This site asks an antibody to handle charge and grease side by side: acidic and basic side chains lie among exposed aromatic rings and glycine-rich loops, and any polar group buried on binding needs a partner to replace the water it loses. The target is an oxidoreductase C-terminal domain-containing protein from Streptomyces, possibly just one domain of it. All structures and binding effects here are computer predictions, not measurements.

Target: MVLDRAVLGEAQIAGLGRDHDRTTVLGDPATDAFSVLRFKNGRLTCVESVNAPGDHIAARRVLASGNTPGPAEAAEDGFSLRDWAAHTT

Starting Fv: VH: DVKLVESGGGLVKLGGSLKLSCAASGFTFSDYRMSWVRQTPEKRLELVAVINSVGDYTYYPDTVKGRFTISRDNAQNTLYLQMSSLKSEDTALYYCARIDVSYYYAPGYWGQGTTLTVSS VL: DVVMTQTPLSLPVSLGDQASISCRSSQSIVNSDGKTFLHWYLQKPGQSPKLLIYKVSNLESGVPDRFSGSGSGTDFTLKISRVEAEDLGVYFCSQYFKNSTTFGGGTKLEIK

Predicted starting complex, target first:
Amino acid sequence: MVLDRAVLGEAQIAGLGRDHDRTTVLGDPATDAFSVLRFKNGRLTCVESVNAPGDHIAARRVLASGNTPGPAEAAEDGFSLRDWAAHTT
Amino acid sequence: DVKLVESGGGLVKLGGSLKLSCAASGFTFSDYRMSWVRQTPEKRLELVAVINSVGDYTYYPDTVKGRFTISRDNAQNTLYLQMSSLKSEDTALYYCARIDVSYYYAPGYWGQGTTLTVSS
Amino acid sequence: DVVMTQTPLSLPVSLGDQASISCRSSQSIVNSDGKTFLHWYLQKPGQSPKLLIYKVSNLESGVPDRFSGSGSGTDFTLKISRVEAEDLGVYFCSQYFKNSTTFGGGTKLEIK
Repeated sequence: MVLDRAVLGEAQIAGLGRDHDRTTVLGDPATDAFSVLRFKNGRLTCVESVNAPGDHIAARRVLASGNTPGPAEAAEDGFSLRDWAAHTT
Repeated sequence: DVKLVESGGGLVKLGGSLKLSCAASGFTFSDYRMSWVRQTPEKRLELVAVINSVGDYTYYPDTVKGRFTISRDNAQNTLYLQMSSLKSEDTALYYCARIDVSYYYAPGYWGQGTTLTVSS
Repeated sequence: DVVMTQTPLSLPVSLGDQASISCRSSQSIVNSDGKTFLHWYLQKPGQSPKLLIYKVSNLESGVPDRFSGSGSGTDFTLKISRVEAEDLGVYFCSQYFKNSTTFGGGTKLEIK
């Protein structure tokens, strides 16, 4: 998924994700609020958030901590990036 | 079925070193963060180390920081604990445990443990 | 660090009794999002600990509904409505915060 800042309006990007091998989406891209998590070699490298400022704030904290979820953890039922930031970082 | 088998325990003198291993099967090992938890002779449970799925983030409580090193070999489905500068309070049964997000970060699956005894 | 204190240390019961085990934290473990990552384990004699209840009140698969968990803030309780022989062993509570898990000291459930 390629996000355009002009089209998204509320889009915010944490990290750099051009070189990635796995992607997980939180929320529903068919709606107007979601986040795209990008991974390289099992490590979270980028989070692009559309109308989800809570995810963006959490993503900045998570990426800065170096204690990031793996792609399988992020895909688990009930995963929340905000929960991760609040309880794991 | 998730299976975790610890090995490498034994009797070690004060100040000695020992490396524990945990063989994992029944799940995709490289997808999960792993931990070591020990149970003292008094039956108290203590977390001693955590490692993330790729192996580039670790956590240690102060009681073992600088003396213990957790590591993993995802190609061999094996978790390790290198222990050095061993003290009498390190005597315990050491469990390998898988941490699950779906259990809200609880160590949800545990092995049978391997015993370390530190003697004077 | 958060200290988890369990009471009682030993709980003698007759089969069929109700049992109640308390776990108290040294400070609130309710996060700003209202969530509490408090869990309960049962360690039967000669076995490793097994997850019983996660996130205060959720029963792990295969755990009978005679078990329940409750609490908030600093005070948490595990209850067994009718104790059976298979319930005997040591119960531990635990809490999770910032990649760290701390355990209570355990409560031994045993026959009078």

Numbering runs sequentially along each chain. Antibody residues are marked VH or VL, and "the parent" is the best design so far.

## Mutant 1: Four contact positions

VH D31F, VH Y57R, VH Y105I and VL Y96A together come out far behind the starting design in the prediction. The original side chains rest against target A72, N67, W84 and H87, respectively. The mutant has no reliable docked position, so its contacts can't be read. Losing several aromatic rings at once may be the trouble, but no single edit can be blamed.

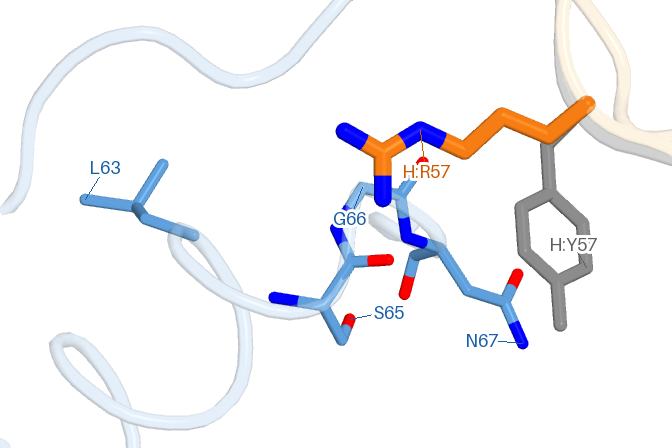
VH Y57R overlaid on the parent's pose near target L63, S65, G66 and N67, with the old side chain gray, the new one orange and the target blue. Each close-up shows one of several predicted models, with close polar atoms joined by dashes; the text goes by what most predictions agree on, which may be fewer bonds.

## Mutant 2: Lysine and serine in VH

With VH R33K and Y105S, the prediction falls behind the parent. In CDR-H1, VH R33 hydrogen-bonds to target N67, forms a salt bridge with E73 and lies against W84. Lysine keeps only the N67 bond, despite its positive charge. In CDR-H3, the small serine gives up the tyrosine's contact with target W84. Uncovering that tryptophan is a plausible cost of both edits.

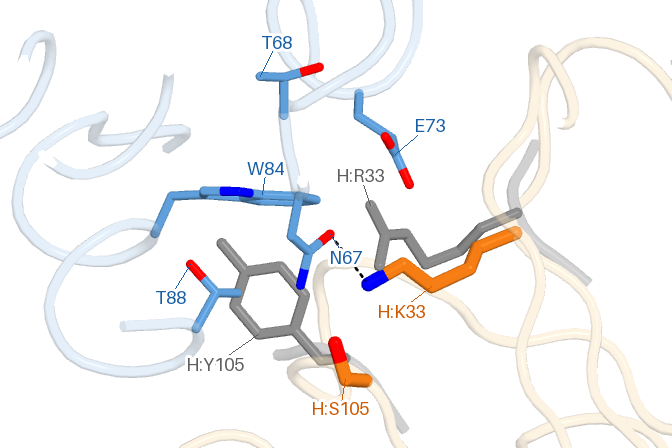
VH R33K and Y105S with target N67, T68, E73, W84 and T88.

## Mutant 3: A leucine in CDR-L1

VL V30L comes out ahead in the prediction and becomes the parent. Neither side chain makes lasting contact with the target, but target H87 gains hydrogen bonds from VH Y105 and, at its backbone, from VL Y96. Some contacts elsewhere go, including VH V54 against target G42. The leucine may act indirectly, by adjusting how its loop sits.

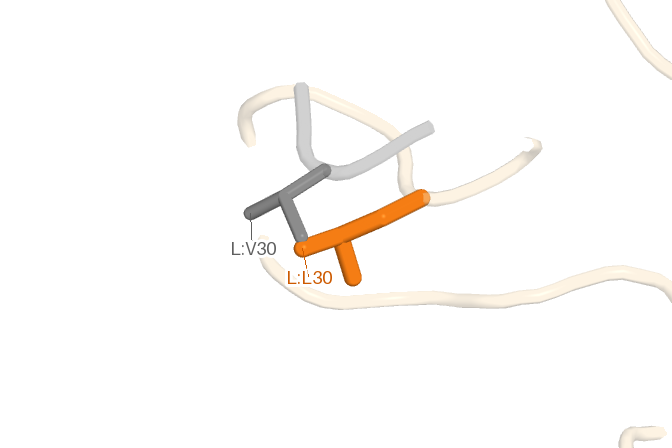
VL V30L, with no target residue near enough to draw.

## Mutant 4: Histidine in CDR-H1

VH R33H lands far behind in the prediction. The parent's arginine reaches target N67, E73, W84 and now the T68 backbone, whereas the mutant can't be placed with confidence. Histidine is shorter and mostly neutral, so it is probably a poor partner for target E73.

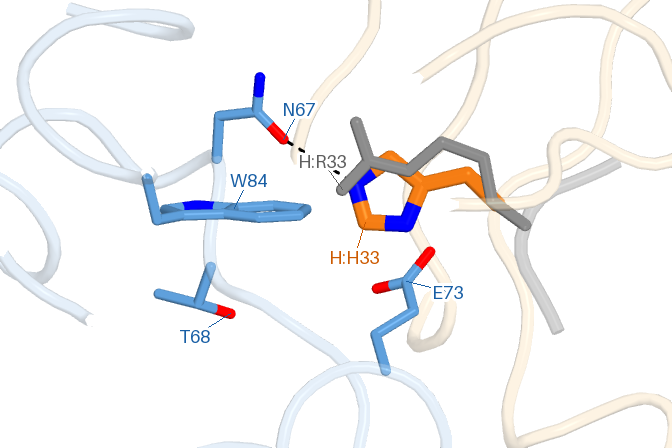
VH R33H with target N67, T68, E73 and W84.

## Mutant 5: Proline in CDR-H1

The prediction puts VH R33P far behind the parent, again without a dependable pose. Proline has neither the charge nor the hydrogen-bond donors that arginine offers target E73, N67 and T68, and it may also strain the loop.

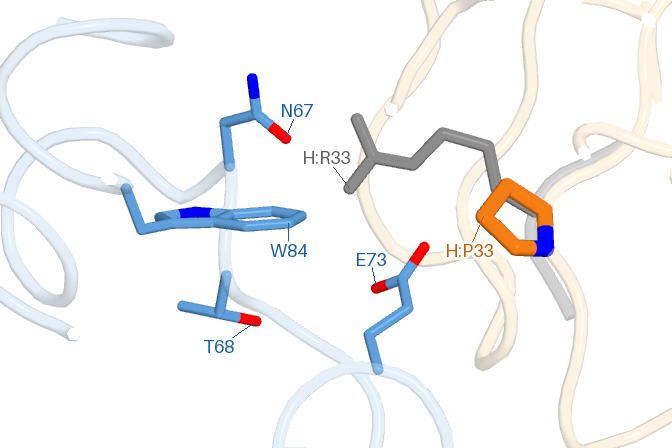
VH R33P overlaid on the parent's pose beside target N67, T68, E73 and W84.

## Mutant 6: Glutamine in CDR-H1

VH R33Q also comes out far behind, and its modelled placement is uncertain. Glutamine can donate hydrogen bonds but can't form a salt bridge. Taken with the other substitutions, this suggests the position needs arginine's combination of reach, charge and a flat guanidinium group, which suits target E73 and W84 together.

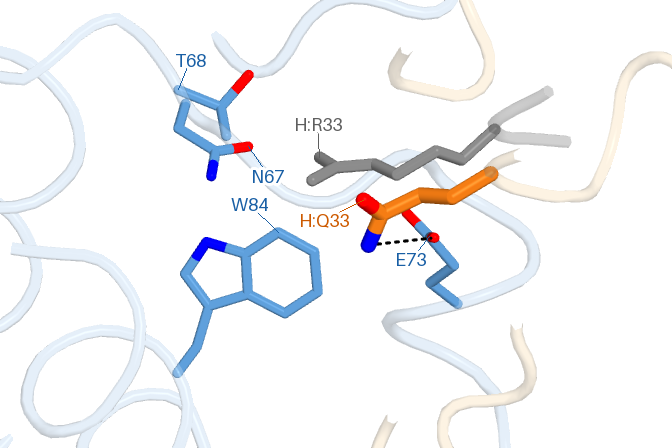
VH R33Q with target N67, T68, E73 and W84.

## Mutant 7: A threonine in CDR-H3

VH D100T moves ahead in the prediction and is carried forward. Neither residue holds a steady target contact here, though in the starting design the aspartate sits near target E76. Removing a negative charge beside an acidic patch plausibly eases repulsion. Nearby, VH Y103 gains a hydrogen bond to the target G78 backbone and contact with F79, while VH V101 slips off target E73 and W84.

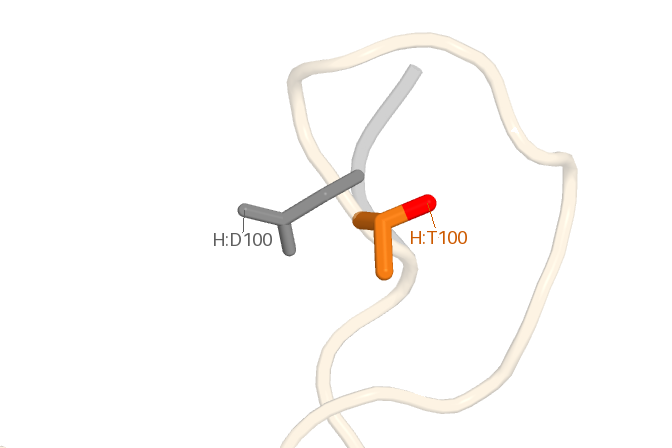
VH D100T, with no target residue within drawing range.

## Mutant 8: Edits across three loops

Combining VH S30G, VH N52Q, VH Y57H and VL F97N puts the mutant ahead in the prediction, and all four pass into the parent. In CDR-H2, VH N52 only grazes target G66, while the longer glutamine hydrogen-bonds to T68 and to the G66 and T68 backbones. VH H57 keeps the tyrosine's contact with target N67 but not G66. In CDR-L3, VL N97 meets target H87 and hydrogen-bonds to it, where phenylalanine had no steady contact. VH position 30 stays off the target.

The pose shifts too: VH Y32 settles against target A72 and E73, and VH R33 gives up its bonds to target N67 and T68. The new amides suit these polar partners, but the credit belongs to the set.

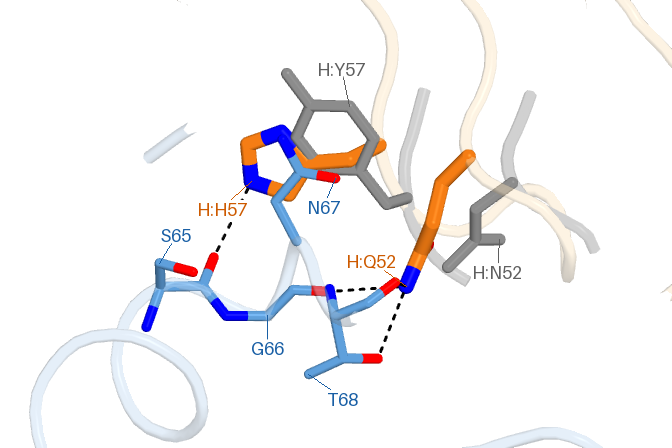
VH Y57H and N52Q with target S65, G66, N67 and T68.

## Mutant 9: Ring to branched chain in CDR-L1

VL F37L trails the parent in the prediction. Phenylalanine spans target D83 and H87, while leucine reaches only H87, and the VL N97 hydrogen bond to that histidine disappears. The broad ring seems to fit this helix face better.

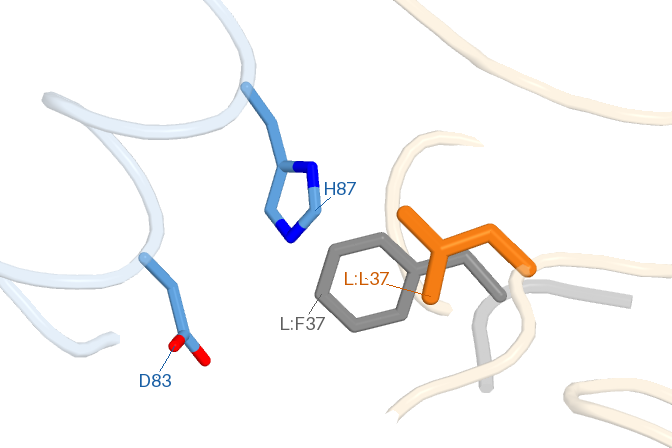
VL F37L with target D83 and H87.

## Mutant 10: An alanine in CDR-L2

VL E60A comes out about level in the prediction, so the parent stays. Neither residue engages the target. Contacts around target D83 and H87 reshuffle, including loss of the same VL N97 bond, so that bond alone is unlikely to explain the previous result.

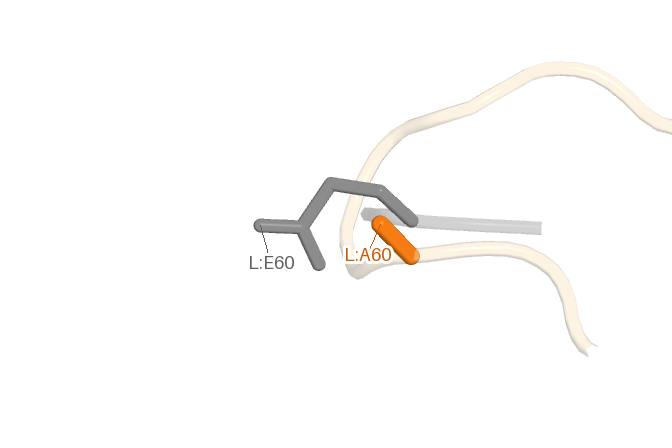
VL E60A, with no target residue close enough to show.

## Mutant 11: Both CDR3 loops

Together, VH S102G and VL K98R drop far behind in the prediction. Glycine keeps the backbone hydrogen bond to target E76 but loses serine's side-chain bond and packing, and VH Y32 and V101 also leave that glutamate. The arginine retains lysine's backbone bond to target H87 and adds bonds to the A86 and T89 backbones. Those additions don't rescue the pair. A looser hold on target E76 may be responsible, though the edits aren't separated.

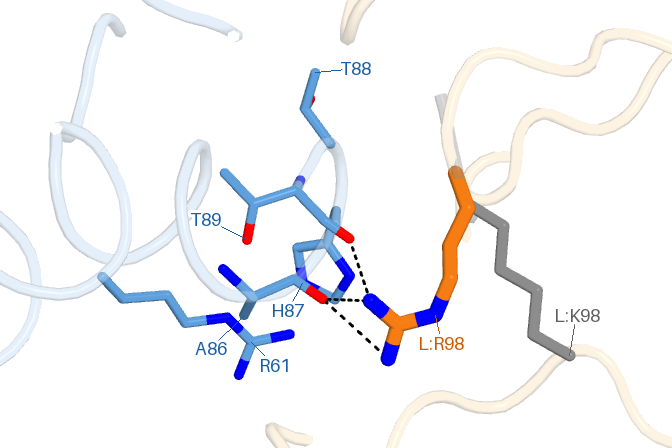
VL K98R with target R61, A86, H87, T88 and T89.

## Mutant 12: A tyrosine in CDR-H3

On its own, VH S102Y comes out behind in the prediction. The backbone bond to target E76 survives, but the ring moves over to D77, abandoning serine's side-chain bond and packing with E76. Since glycine loses these too, the position appears to want a short side chain with a hydroxyl placed for the carboxylate.

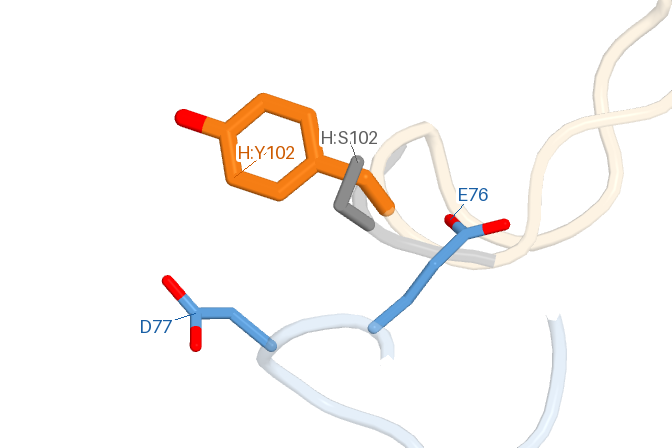
VH S102Y with target E76 and D77.

## Mutant 13: CDR-H1 and CDR-L3

The prediction leaves VH Y32N with VL N97Y far behind the parent. VH Y32 covers target A72, E73 and E76, whereas the smaller asparagine just brushes A72. VL Y97 loses the hydrogen bond and packing with target H87, echoing the original phenylalanine's lack of contact. Both ends of the interface give up contacts, and either edit could account for the drop.

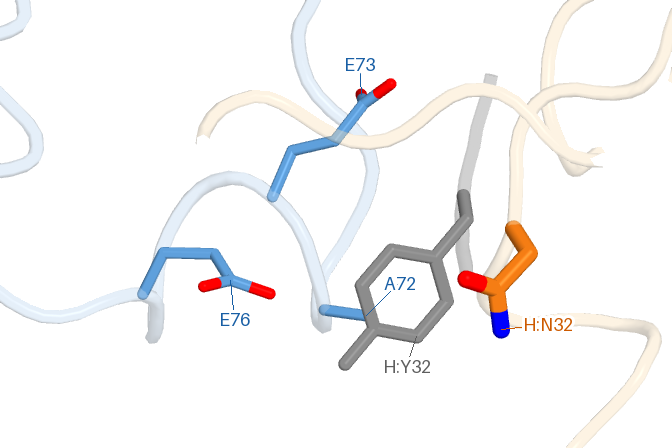
VH Y32N with target A72, E73 and E76.

## Mutant 14: Moving an aromatic ring

VH Y105Q plus VL N99W finishes behind in the prediction. Glutamine trades the tyrosine's packing on target D83 and W84 for a hydrogen bond to T88. Tryptophan lies against target T88 and T89, but the backbone bond VL N99 made to H87 is gone. Contact with the target's tail apparently doesn't repay these losses. Every replacement of VH Y105 is in a mutant that falls behind, though always alongside other edits.

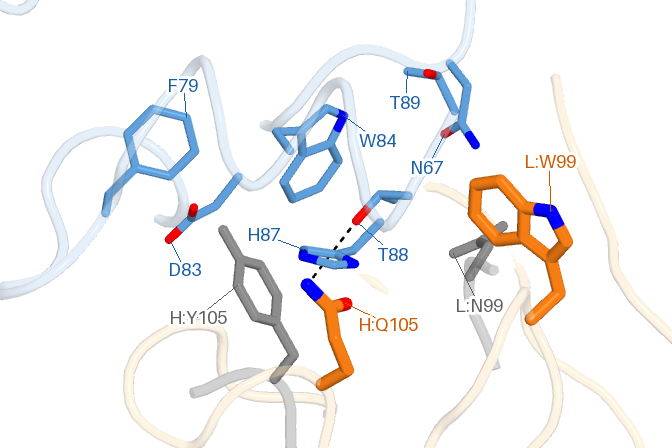
VL N99W and VH Y105Q with target N67, F79, D83, W84, H87, T88 and T89.

## Mutant 15: Two edits in CDR-H3

VH Y104F with P107L comes out ahead in the prediction, and both are kept. VH position 104 only skims target G78 with either ring, and position 107 has no lasting target contact before or after. A few contacts elsewhere even lapse, so the interface doesn't explain the gain. A change in the loop's own shape is one possibility.

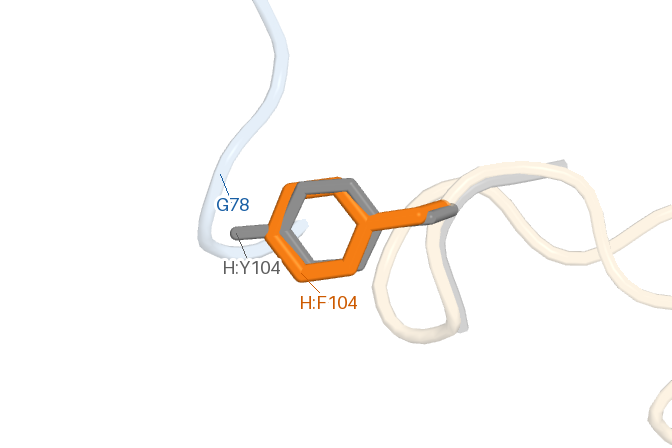
VH Y104F beside target G78.

## The resulting design

That last mutant is the overall best, far ahead of the start in the prediction and with a confidently modelled interface. It carries VH S30G, N52Q, Y57H, D100T, Y104F and P107L, plus VL V30L and F97N.

Final Fv: VH: DVKLVESGGGLVKLGGSLKLSCAASGFTFGDYRMSWVRQTPEKRLELVAVIQSVGDHTYYPDTVKGRFTISRDNAQNTLYLQMSSLKSEDTALYYCARITVSYFYALGYWGQGTTLTVSS VL: DVVMTQTPLSLPVSLGDQASISCRSSQSILNSDGKTFLHWYLQKPGQSPKLLIYKVSNLESGVPDRFSGSGSGTDFTLKISRVEAEDLGVYFCSQYNKNSTTFGGGTKLEIK

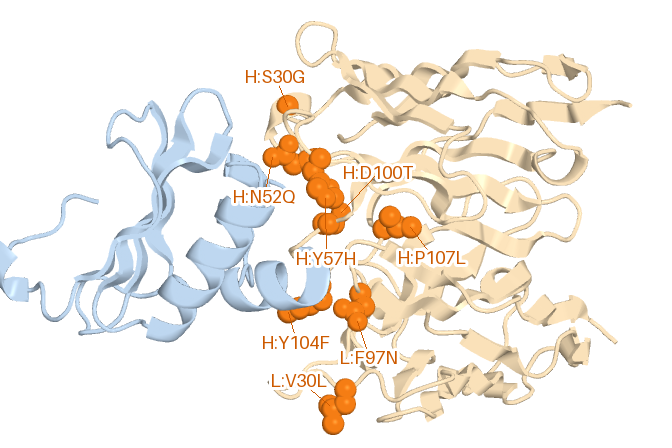
The whole final complex, with the target pale blue, the Fv pale orange and side chains changed from the start as orange spheres.

## What this target wants

The predictions most clearly favor arginine at VH 33, pairing with target E73 and lying against W84. They also favor a small hydroxyl side chain at VH 102 for target E76, and an aromatic ring at VL 37 across target D83 and H87.

Support from combined edits is less direct, but points to tyrosines at VH 32 and 105 to cover target A72, E73 and W84, and amides at VH 52 and VL 97 to bond with target T68 and H87. The final model also pairs VH D31 with target R22, VH D56 with target R43 and VL K35 with target D83, none tested alone.

Just off the contact surface, the predictions prefer leucine at VL 30 and threonine over aspartate at VH 100. They argue against replacing VH R33, putting bulk at VH 102, or giving up contacts with target E76 and W84 for extra ones at the target's tail.